# Fitting a nanobody to a putative VirB7 lipoprotein

A lone lysine stood out at this binding site, the only positively charged residue among helices and loops lined mostly with hydrophobic and neutral polar side chains. It belonged to our target, the putative type IV secretion system lipoprotein VirB7 from Sphingobacterium, and the binder was a nanobody. Every structure and binding effect here came from computation, not from experiment.

Target sequence: MKKSIFFLLVALALASCQSKEGKIFSFVEDFNNSEIVNPLIKQSKAYYINKREANIDFIFNAEDSVITNDILKKSFSSILGQVINAHPDLNTLVNDGVIFNLRIFNQFGTKVIESPLNKDNIKDLNVF

Starting nanobody: EVQLVESGGGLVQAGGSLRLSCVASGIRVEKGTLAWYRQPPGNERDWVATIVLDDTYYADSVKGRFTVSRDNAKNTLYLQMNSLEPEDTATYYCWDLIFNIWGQGTLVTVSS

The predicted pose of the binder on its target:
């Protein structure tokens, strides 16, 4: 095999090969570049943590008198359903054993909910 | 494709009662986060009540007089309004938080 062909084949193999870690990086990049699926989400961002974990933060644009922290907590499974529908790779990664730590913040930056999304709870879309 | 349609508004005397309905399509009322808002003539839209799962929340101005409920078989959200006062006069709207969808509204007029 010619040396130039060998280097090309190695480059193609590296470019086409995605480890679980590489799939998490790809998800994080894609999620962060995507449009927000619900207008009540002011901002969302995913963070790579390690080869088994990532974080997804959601900041909601909610008024104190209307959308309380308790309402956000109880609405979370439905909101998560919208996110999963928009990002099917999330479901795939979770079923492959990746844990996504979901964190919900109100408009003042207060953390309302923090919960793992894993194989045990993704099927029911019932994180709480 | 998600739609909310309010009905049941009308003219009622102070002290009276009225039940508003909000029929949903494209979503399930038992899985939604649904609210009632009202807009008095010439004023801003005010929050009235929210239901999520089996929990209900009320504005202080209606607490004890209004009750939100739903009928899952009819896919309908209700607002039971008792001890009505003239300041309850408004167009009442049904709202879904998850899809940010409003109904067309139904007018309630409370005469003294």
């Amino acid at each position: 095999m010619k040396k130039s062909i060998f280097f090309l084949l190695v480059a193609l193999a590296l470019a086409s090969c995605q480890s679980k870690e590489g799939k998490i990086f790809s998800f994080v990049e894609d999620f962060n570049n995507s449009e927000i699926v619900n207008p009540l989400i002011k901002q969302s961002k995913a963070y790579y943590i390690n080869k088994r974990e990532a974080n997804i933060d959601f900041i909601f644009n909610a008024e104190d008198s209307v959308i309380t922290n308790d309402i956000l907590k109880k609405s979370f499974s439905s909101i998560l359903g919208q996110v999963i529908n928009a990002h099917p790779d999330l479901n795939t990664l979770v079923n492959d054993g990746v844990i996504f730590n979901l964190r919900i913040f109100n408009q003042f930056g207060t953390k309302v909910i923090e919960s793992p999304l894993n194989k045990d709870n993704i099927k029911d879309l019932n994180v709480f | 494709e998600v739609q909310l349609v309010e009905s049941g508004g009308g003219l009622v005397q102070a002290g009276g009662s009225l039940r508003l309905s909000c029929v949903a399509s494209g979503i399930r009322v038992e899985k939604g986060t649904l609210a009632w808002y009202r807009q008095p003539p010439g004023n801003e839209r005010d929050w009235v009540a929210t239901i999520v799962l089996d929990d209900t929340y009320y504005a202080d101005s209606v607490k004890g007089r209004f009750t939100v409920s739903r009928d899952n078989a009819k896919n309908t959200l209700y607002l039971q309004m008792n001890s009505l006062e003239p300041e309850d006069t408004a167009t009442y709207y049904c709202w879904d938080l998850i899809f940010n969808i409003w109904g067309q509204g139904t007018l309630v007029t409370v005469s003294s």

Residues were numbered sequentially along each chain, without an antibody scheme. That lysine, target K74, was met by the binder's CDR2, including a salt bridge from D55. CDR1 hydrogen-bonded to target S75 and S78, while CDR3 covered target P39, L40, I67 and I79. Each step changed the baseline, meaning the best design up to that point.

## 1. I98V

We began in CDR3, where binder I98 rested against target S78, I79 and Q82 and made a backbone hydrogen bond to N38. Shortening it to valine was predicted to be advantageous, and I98V entered the baseline.

Valine kept those contacts and added a backbone bond to target Q82, while binder F99 gained contact with target F128. One carbon fewer may have let the loop settle closer.

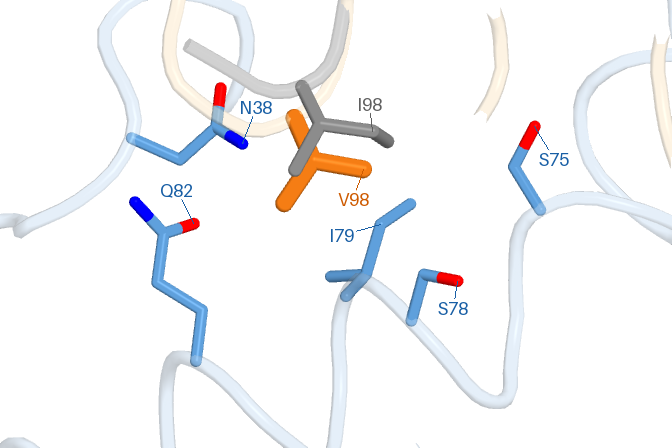
I98V near target N38, S78, I79 and Q82, with the old side chain gray, the new one orange and target residues blue. These views use one predicted model apiece and draw its polar contacts as dashes; only those that persist from model to model count as bonds in the text.

## 2. F99E

Next door, binder F99 lay against target Q82 and F128, and it became glutamate. Computed binding went down sharply.

No reliable pose emerged. Replacing a broad nonpolar ring with a carboxylate, which is costly to remove from water, probably undermined that contact.

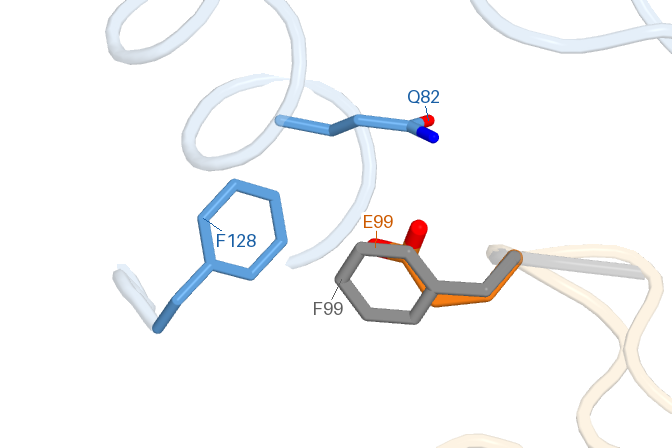
F99E laid onto the earlier pose, beside target Q82 and F128.

## 3. Y57F

In CDR2, binder Y57 hydrogen-bonded to target D70 and K74 and leaned on I71. Phenylalanine removed only its hydroxyl. The variant ranked far lower.

Its placement on the target was uncertain. Since the ring remained, the likely loss was the hydroxyl, which can both donate to an aspartate and accept from a lysine.

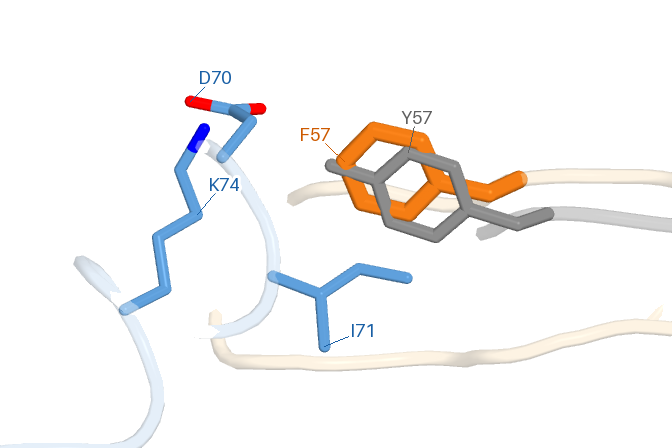
Y57F with target D70, I71 and K74.

## 4. V52L

Binder V52, also in CDR2, touched target K74 and was lengthened to leucine. The predicted effect was strongly negative.

The complex could not be modelled with confidence. A lysine's hydrocarbon stem welcomes nonpolar neighbours, but this space may have fitted valine's compact shape closely.

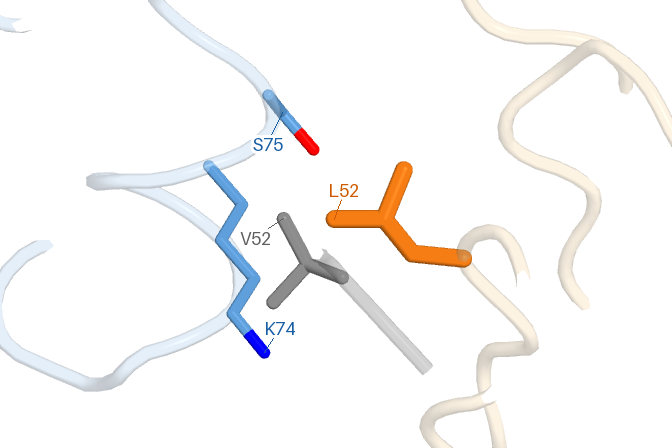
V52L with target K74 and S75.

## 5. Y57A

This step cut binder Y57 back to alanine at its contact with target D70, I71 and K74. The change was predicted to be severely damaging.

Again the pose was unresolved. Alanine presumably gave up both the hydrogen bonds and the cover over target I71.

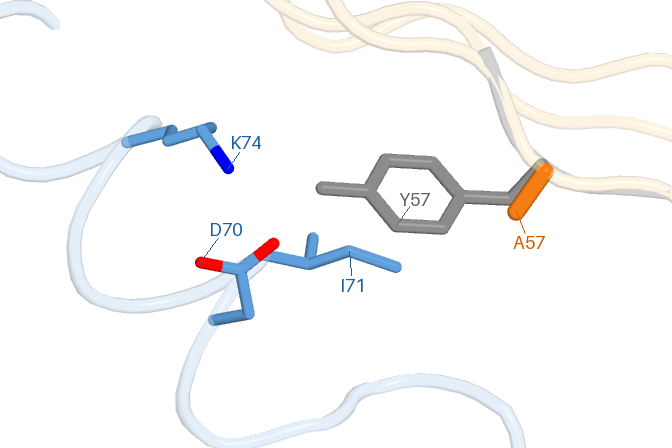
Y57A laid onto the earlier pose, near target D70, I71 and K74.

## 6. T33H and V98Q

Here two changes came together. Binder T33 in CDR1, hydrogen-bonded to target S75, became histidine. V98, which touched target S78, I79 and Q82 and bonded through its backbone to N38 and Q82, became glutamine. Computed binding fell steeply.

No dependable arrangement was found. Both replacements were larger and could have crowded the target's helix, but neither could be blamed individually.

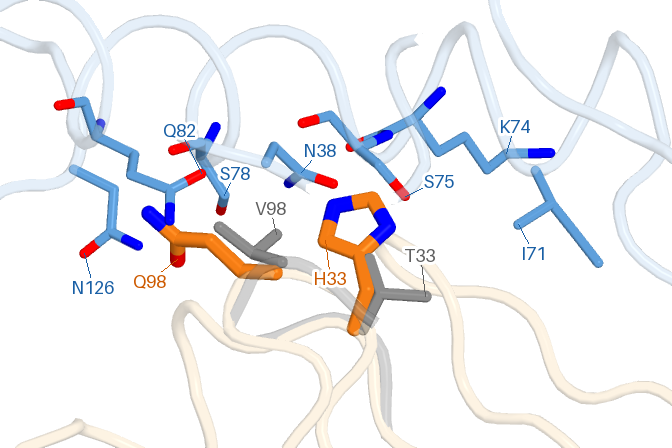
T33H and V98Q laid onto the earlier pose, near target N38, S75, S78 and Q82.

## 7. K31N

Binder K31 in CDR1 touched target N126 and made a backbone hydrogen bond to S78. With asparagine there, the design ranked lower.

The backbone bond survived, but the N126 contact went. Binder L97 also lost target I67, and V98 lost target I79. The shorter side chain apparently lacked lysine's reach, and CDR3 may have loosened as a consequence.

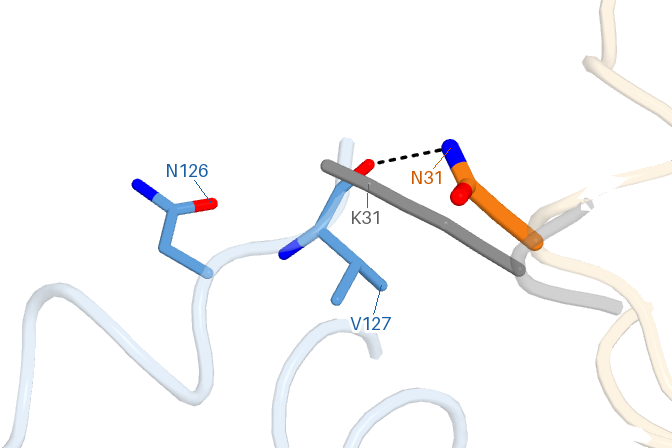
K31N with target N126 and V127.

## 8. L97W

Back in CDR3, binder L97 sat against target L40 and I67. It was enlarged to tryptophan, and the predicted effect was heavily negative.

The model gave no trustworthy pose. Although the surroundings were hydrophobic, the double ring was probably too bulky for them.

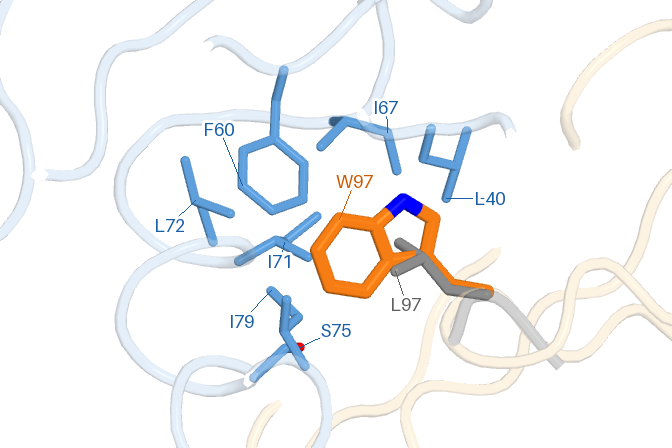
L97W among target L40, F60, I67, L72 and S75.

## 9. L97F and N100Y

Binder L97, on target L40 and I67, now became phenylalanine, while N100, on target P39, became tyrosine. Computed binding went up substantially, and both changes joined the baseline.

F97 kept leucine's contacts, reached target F60, L72 and S75, and made a backbone hydrogen bond to N38. Y100 spread across target N38, P39 and L40. Two backbone bonds disappeared, from binder K31 to target S78 and from V98 to target Q82. Fuller burial of nonpolar surface likely outweighed those losses, though the credit belonged to the pair.

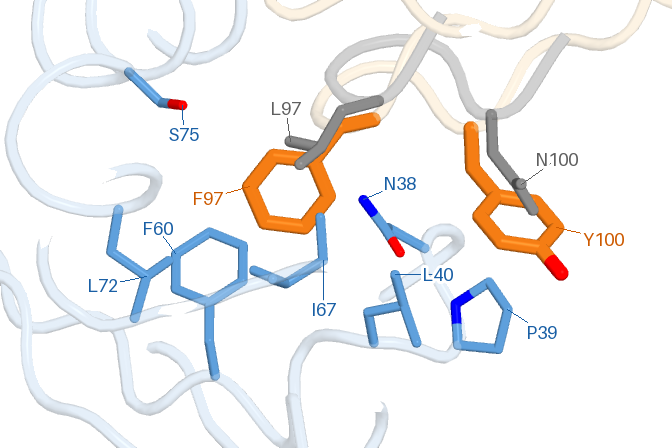
L97F and N100Y with target N38, P39, L40, F60, I67, L72 and S75.

## 10. F97Y

Binder F97, enclosed by target L40, F60, I67, L72 and S75, received a hydroxyl by becoming tyrosine. This was predicted to be highly damaging.

Confidence in the pose was lost. The hydroxyl may have been forced into a hydrophobic pocket with neither spare room nor a suitable partner.

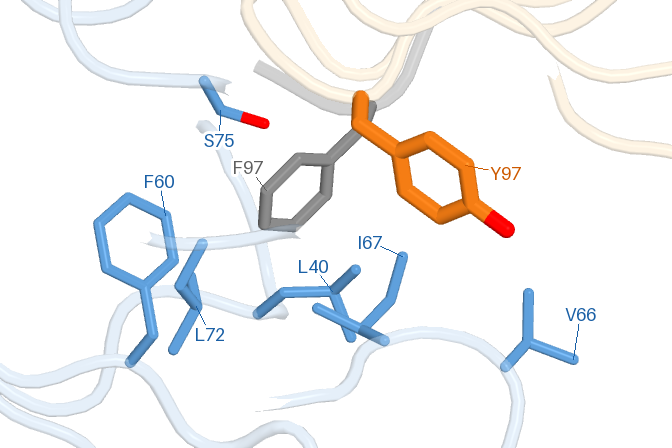
F97Y laid onto the earlier pose, among target L40, F60, I67 and L72.

## 11. T50V

In CDR2, binder T50 only grazed target V66 and I71. Valine exchanged its hydroxyl for a methyl while keeping the shape. The predicted effect was positive, so T50V was carried forward.

V50 made steady contact with target V66. A fully nonpolar side chain probably suited that hydrophobic neighbour better.

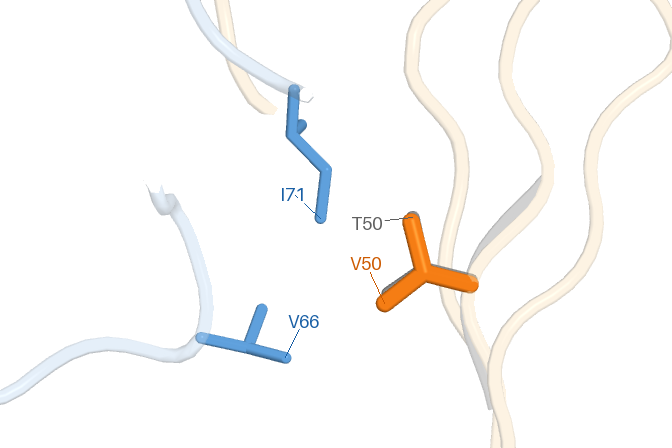
T50V with target V66 and I71.

## 12. E30R and Y100N

Binder E30 in CDR1, which had no lasting target contact, became arginine. Alongside it, Y100, lying across target N38, P39 and L40, reverted to asparagine. The pair ranked much lower.

R30 found no steady partner either. N100 kept target N38 and P39 but lost L40, and binder V98 regained its backbone bond to target Q82. Uncovering L40 might have mattered, but this step could not separate the two changes.

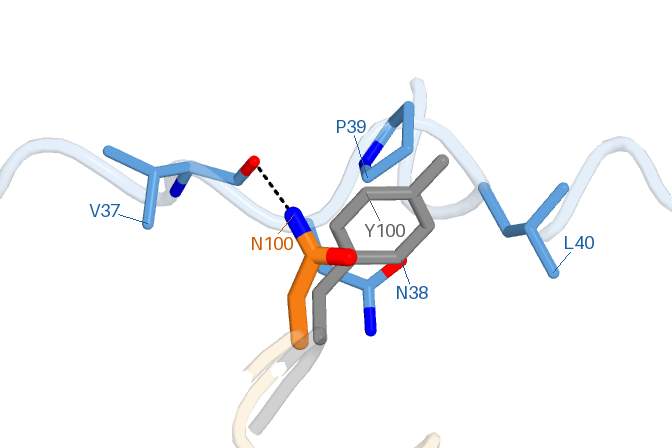
Y100N with target V37, N38, P39 and L40.

## 13. E30R

Then E30R was made alone, reversing the charge at a binder position that did not steadily touch the target. Computed binding dropped sharply.

Arginine also stayed clear of the target, so the contacts offered no explanation. Because E30R sufficed for a large predicted loss, the previous step could not establish what Y100 was worth.

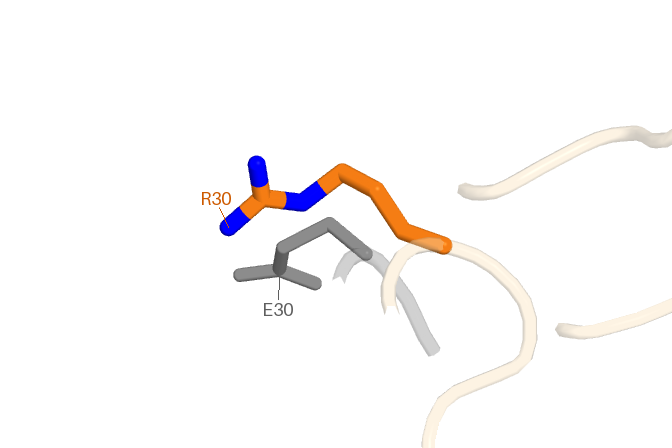
E30R, with no target residue close enough to draw.

## 14. Y57V

Binder Y57, still bonded to target D70 and K74 and resting on I71, was replaced with valine. The predicted effect was markedly negative.

The pose shifted, and V57 merely brushed target I71, with neither hydrogen bond left. That suggested tyrosine had helped fix the nanobody's orientation.

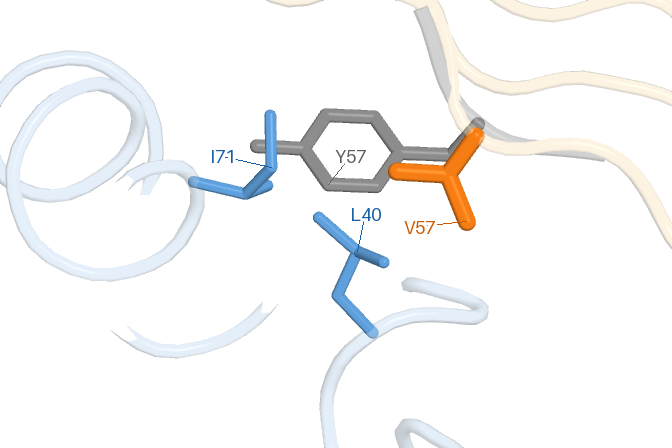
Y57V near target L40 and I71, with the old binder laid onto the new pose.

## 15. F99Q and Y100I

In CDR3, binder F99, against target Q82, became glutamine, and Y100, against target N38, P39 and L40, became isoleucine. Together they were predicted to be very damaging.

No convincing complex formed in the model. Losing two flat aromatic surfaces plausibly weakened the loop's fit, although their separate shares remained unknown.

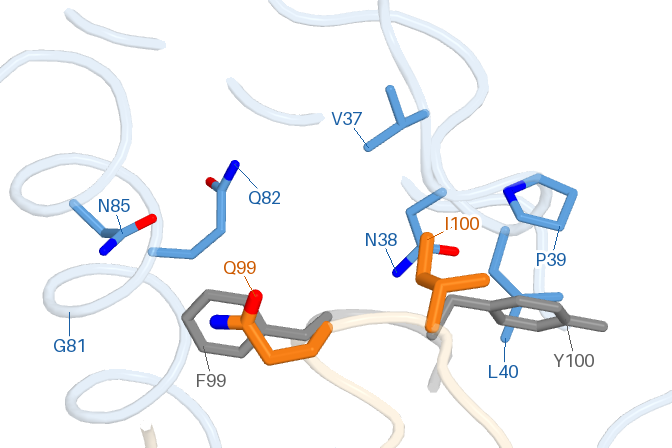
F99Q and Y100I laid onto the earlier pose, near target N38, P39, L40 and Q82.

## 16. F97W

Binder F97, in the pocket of target L40, F60, I67, L72 and S75, was expanded to tryptophan. The design ranked far below the baseline.

As in step 8, tryptophan left the pose in doubt. The pocket seemed to have room for a plain phenyl ring and little more.

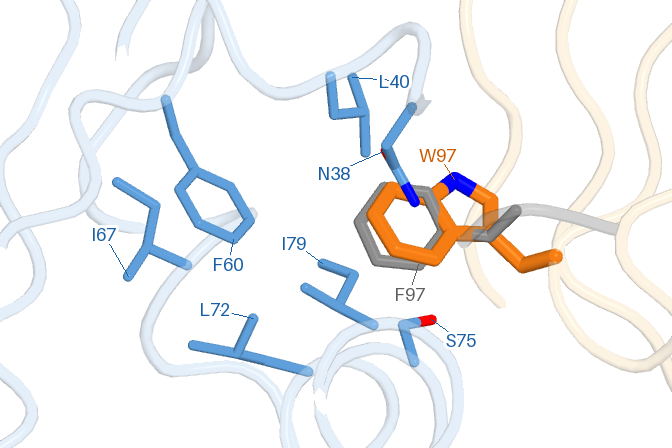
F97W among target N38, L40, F60, I67 and L72.

## 17. G32Y

Binder G32 in CDR1 made only glancing contact with target S78. Tyrosine put a large side chain where there had been none, and computed binding went down greatly.

The nanobody could not be placed reliably. The ring may have collided with the target's helix, or the loop may have needed glycine's backbone freedom.

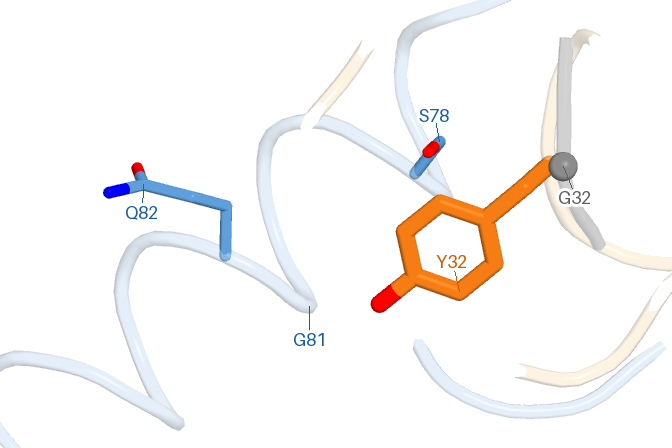
G32Y laid onto the earlier pose, near target S78, G81 and Q82.

## 18. V52G

Binder V52, by now touching target I71 as well as K74, was reduced to glycine. The predicted effect was strongly negative.

No clear binding arrangement remained. Glycine probably left a gap where leucine had overfilled the space, pointing to a narrow size preference.

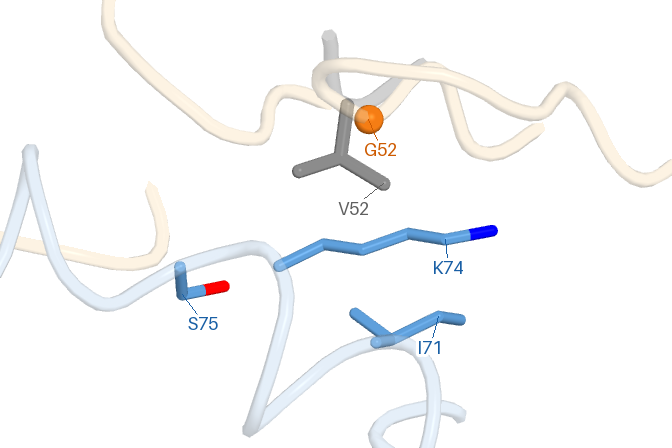
V52G laid onto the earlier pose, near target I71, K74 and S75.

## 19. K31Y and Y57W

Binder K31, now against target V127, became tyrosine. Y57, bonded to target D70 and K74 and touching I71, became tryptophan. This combination ranked much lower.

Its pose was unreliable. Tryptophan could not have reproduced tyrosine's hydroxyl, consistent with the other losses at position 57, but K31Y may also have contributed.

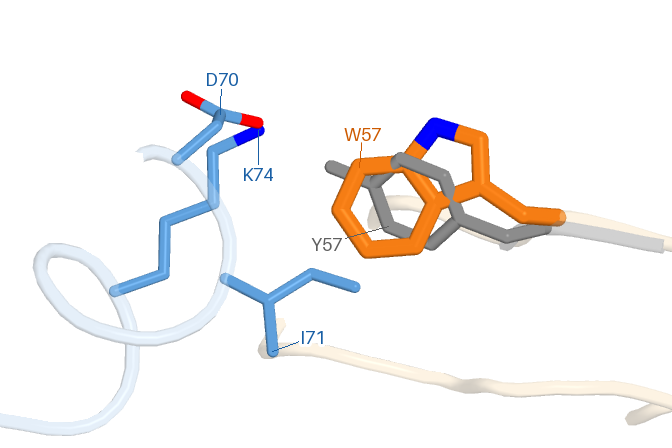
Y57W laid onto the earlier pose, near target D70, I71 and K74.

## What the target favored

The best design overall came from step 11 and carried T50V, L97F, I98V and N100Y. It ranked far higher than the start, with a confidently predicted interface.

Final nanobody: EVQLVESGGGLVQAGGSLRLSCVASGIRVEKGTLAWYRQPPGNERDWVAVIVLDDTYYADSVKGRFTVSRDNAKNTLYLQMNSLEPEDTATYYCWDFVFYIWGQGTLVTVSS

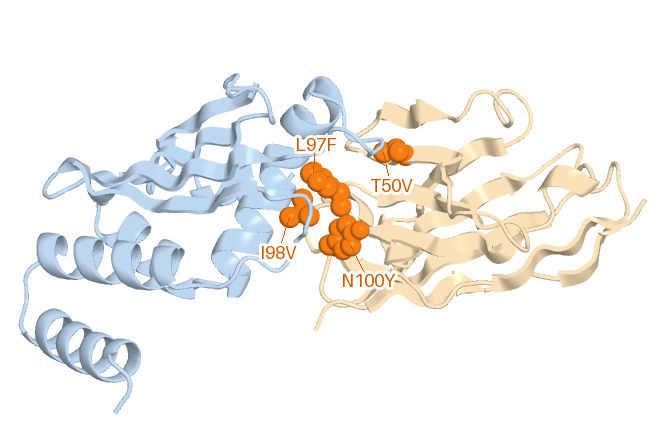
The final complex, with the target pale blue, the binder pale orange and side chains differing from the start as orange spheres.

The predictions favored a snug, largely nonpolar CDR3. That meant phenylalanine at binder position 97 in the pocket of target L40, F60, I67 and L72, valine at 98 against target I79, and phenylalanine at 99 beside target Q82. Tyrosine at 100 covered target N38 to L40, though its own contribution was never isolated.

Around target K74, they favored binder Y57, with its hydrogen bonds to D70 and K74, and a compact valine at 52. Valine at 50 suited target V66, and lysine at 31 outranked asparagine. Binder T33, W47, L53, D55 and W95 also supported the modelled interface, but none was tested alone.

The predictions argued against tyrosine or tryptophan at binder position 97, losing the hydroxyl at 57, resizing 52, bulk at 32, glutamate at 99 and arginine at 30. Throughout, they favored closely fitted nonpolar side chains over the target's hydrophobic patches, with polar groups kept where the target offered a partner.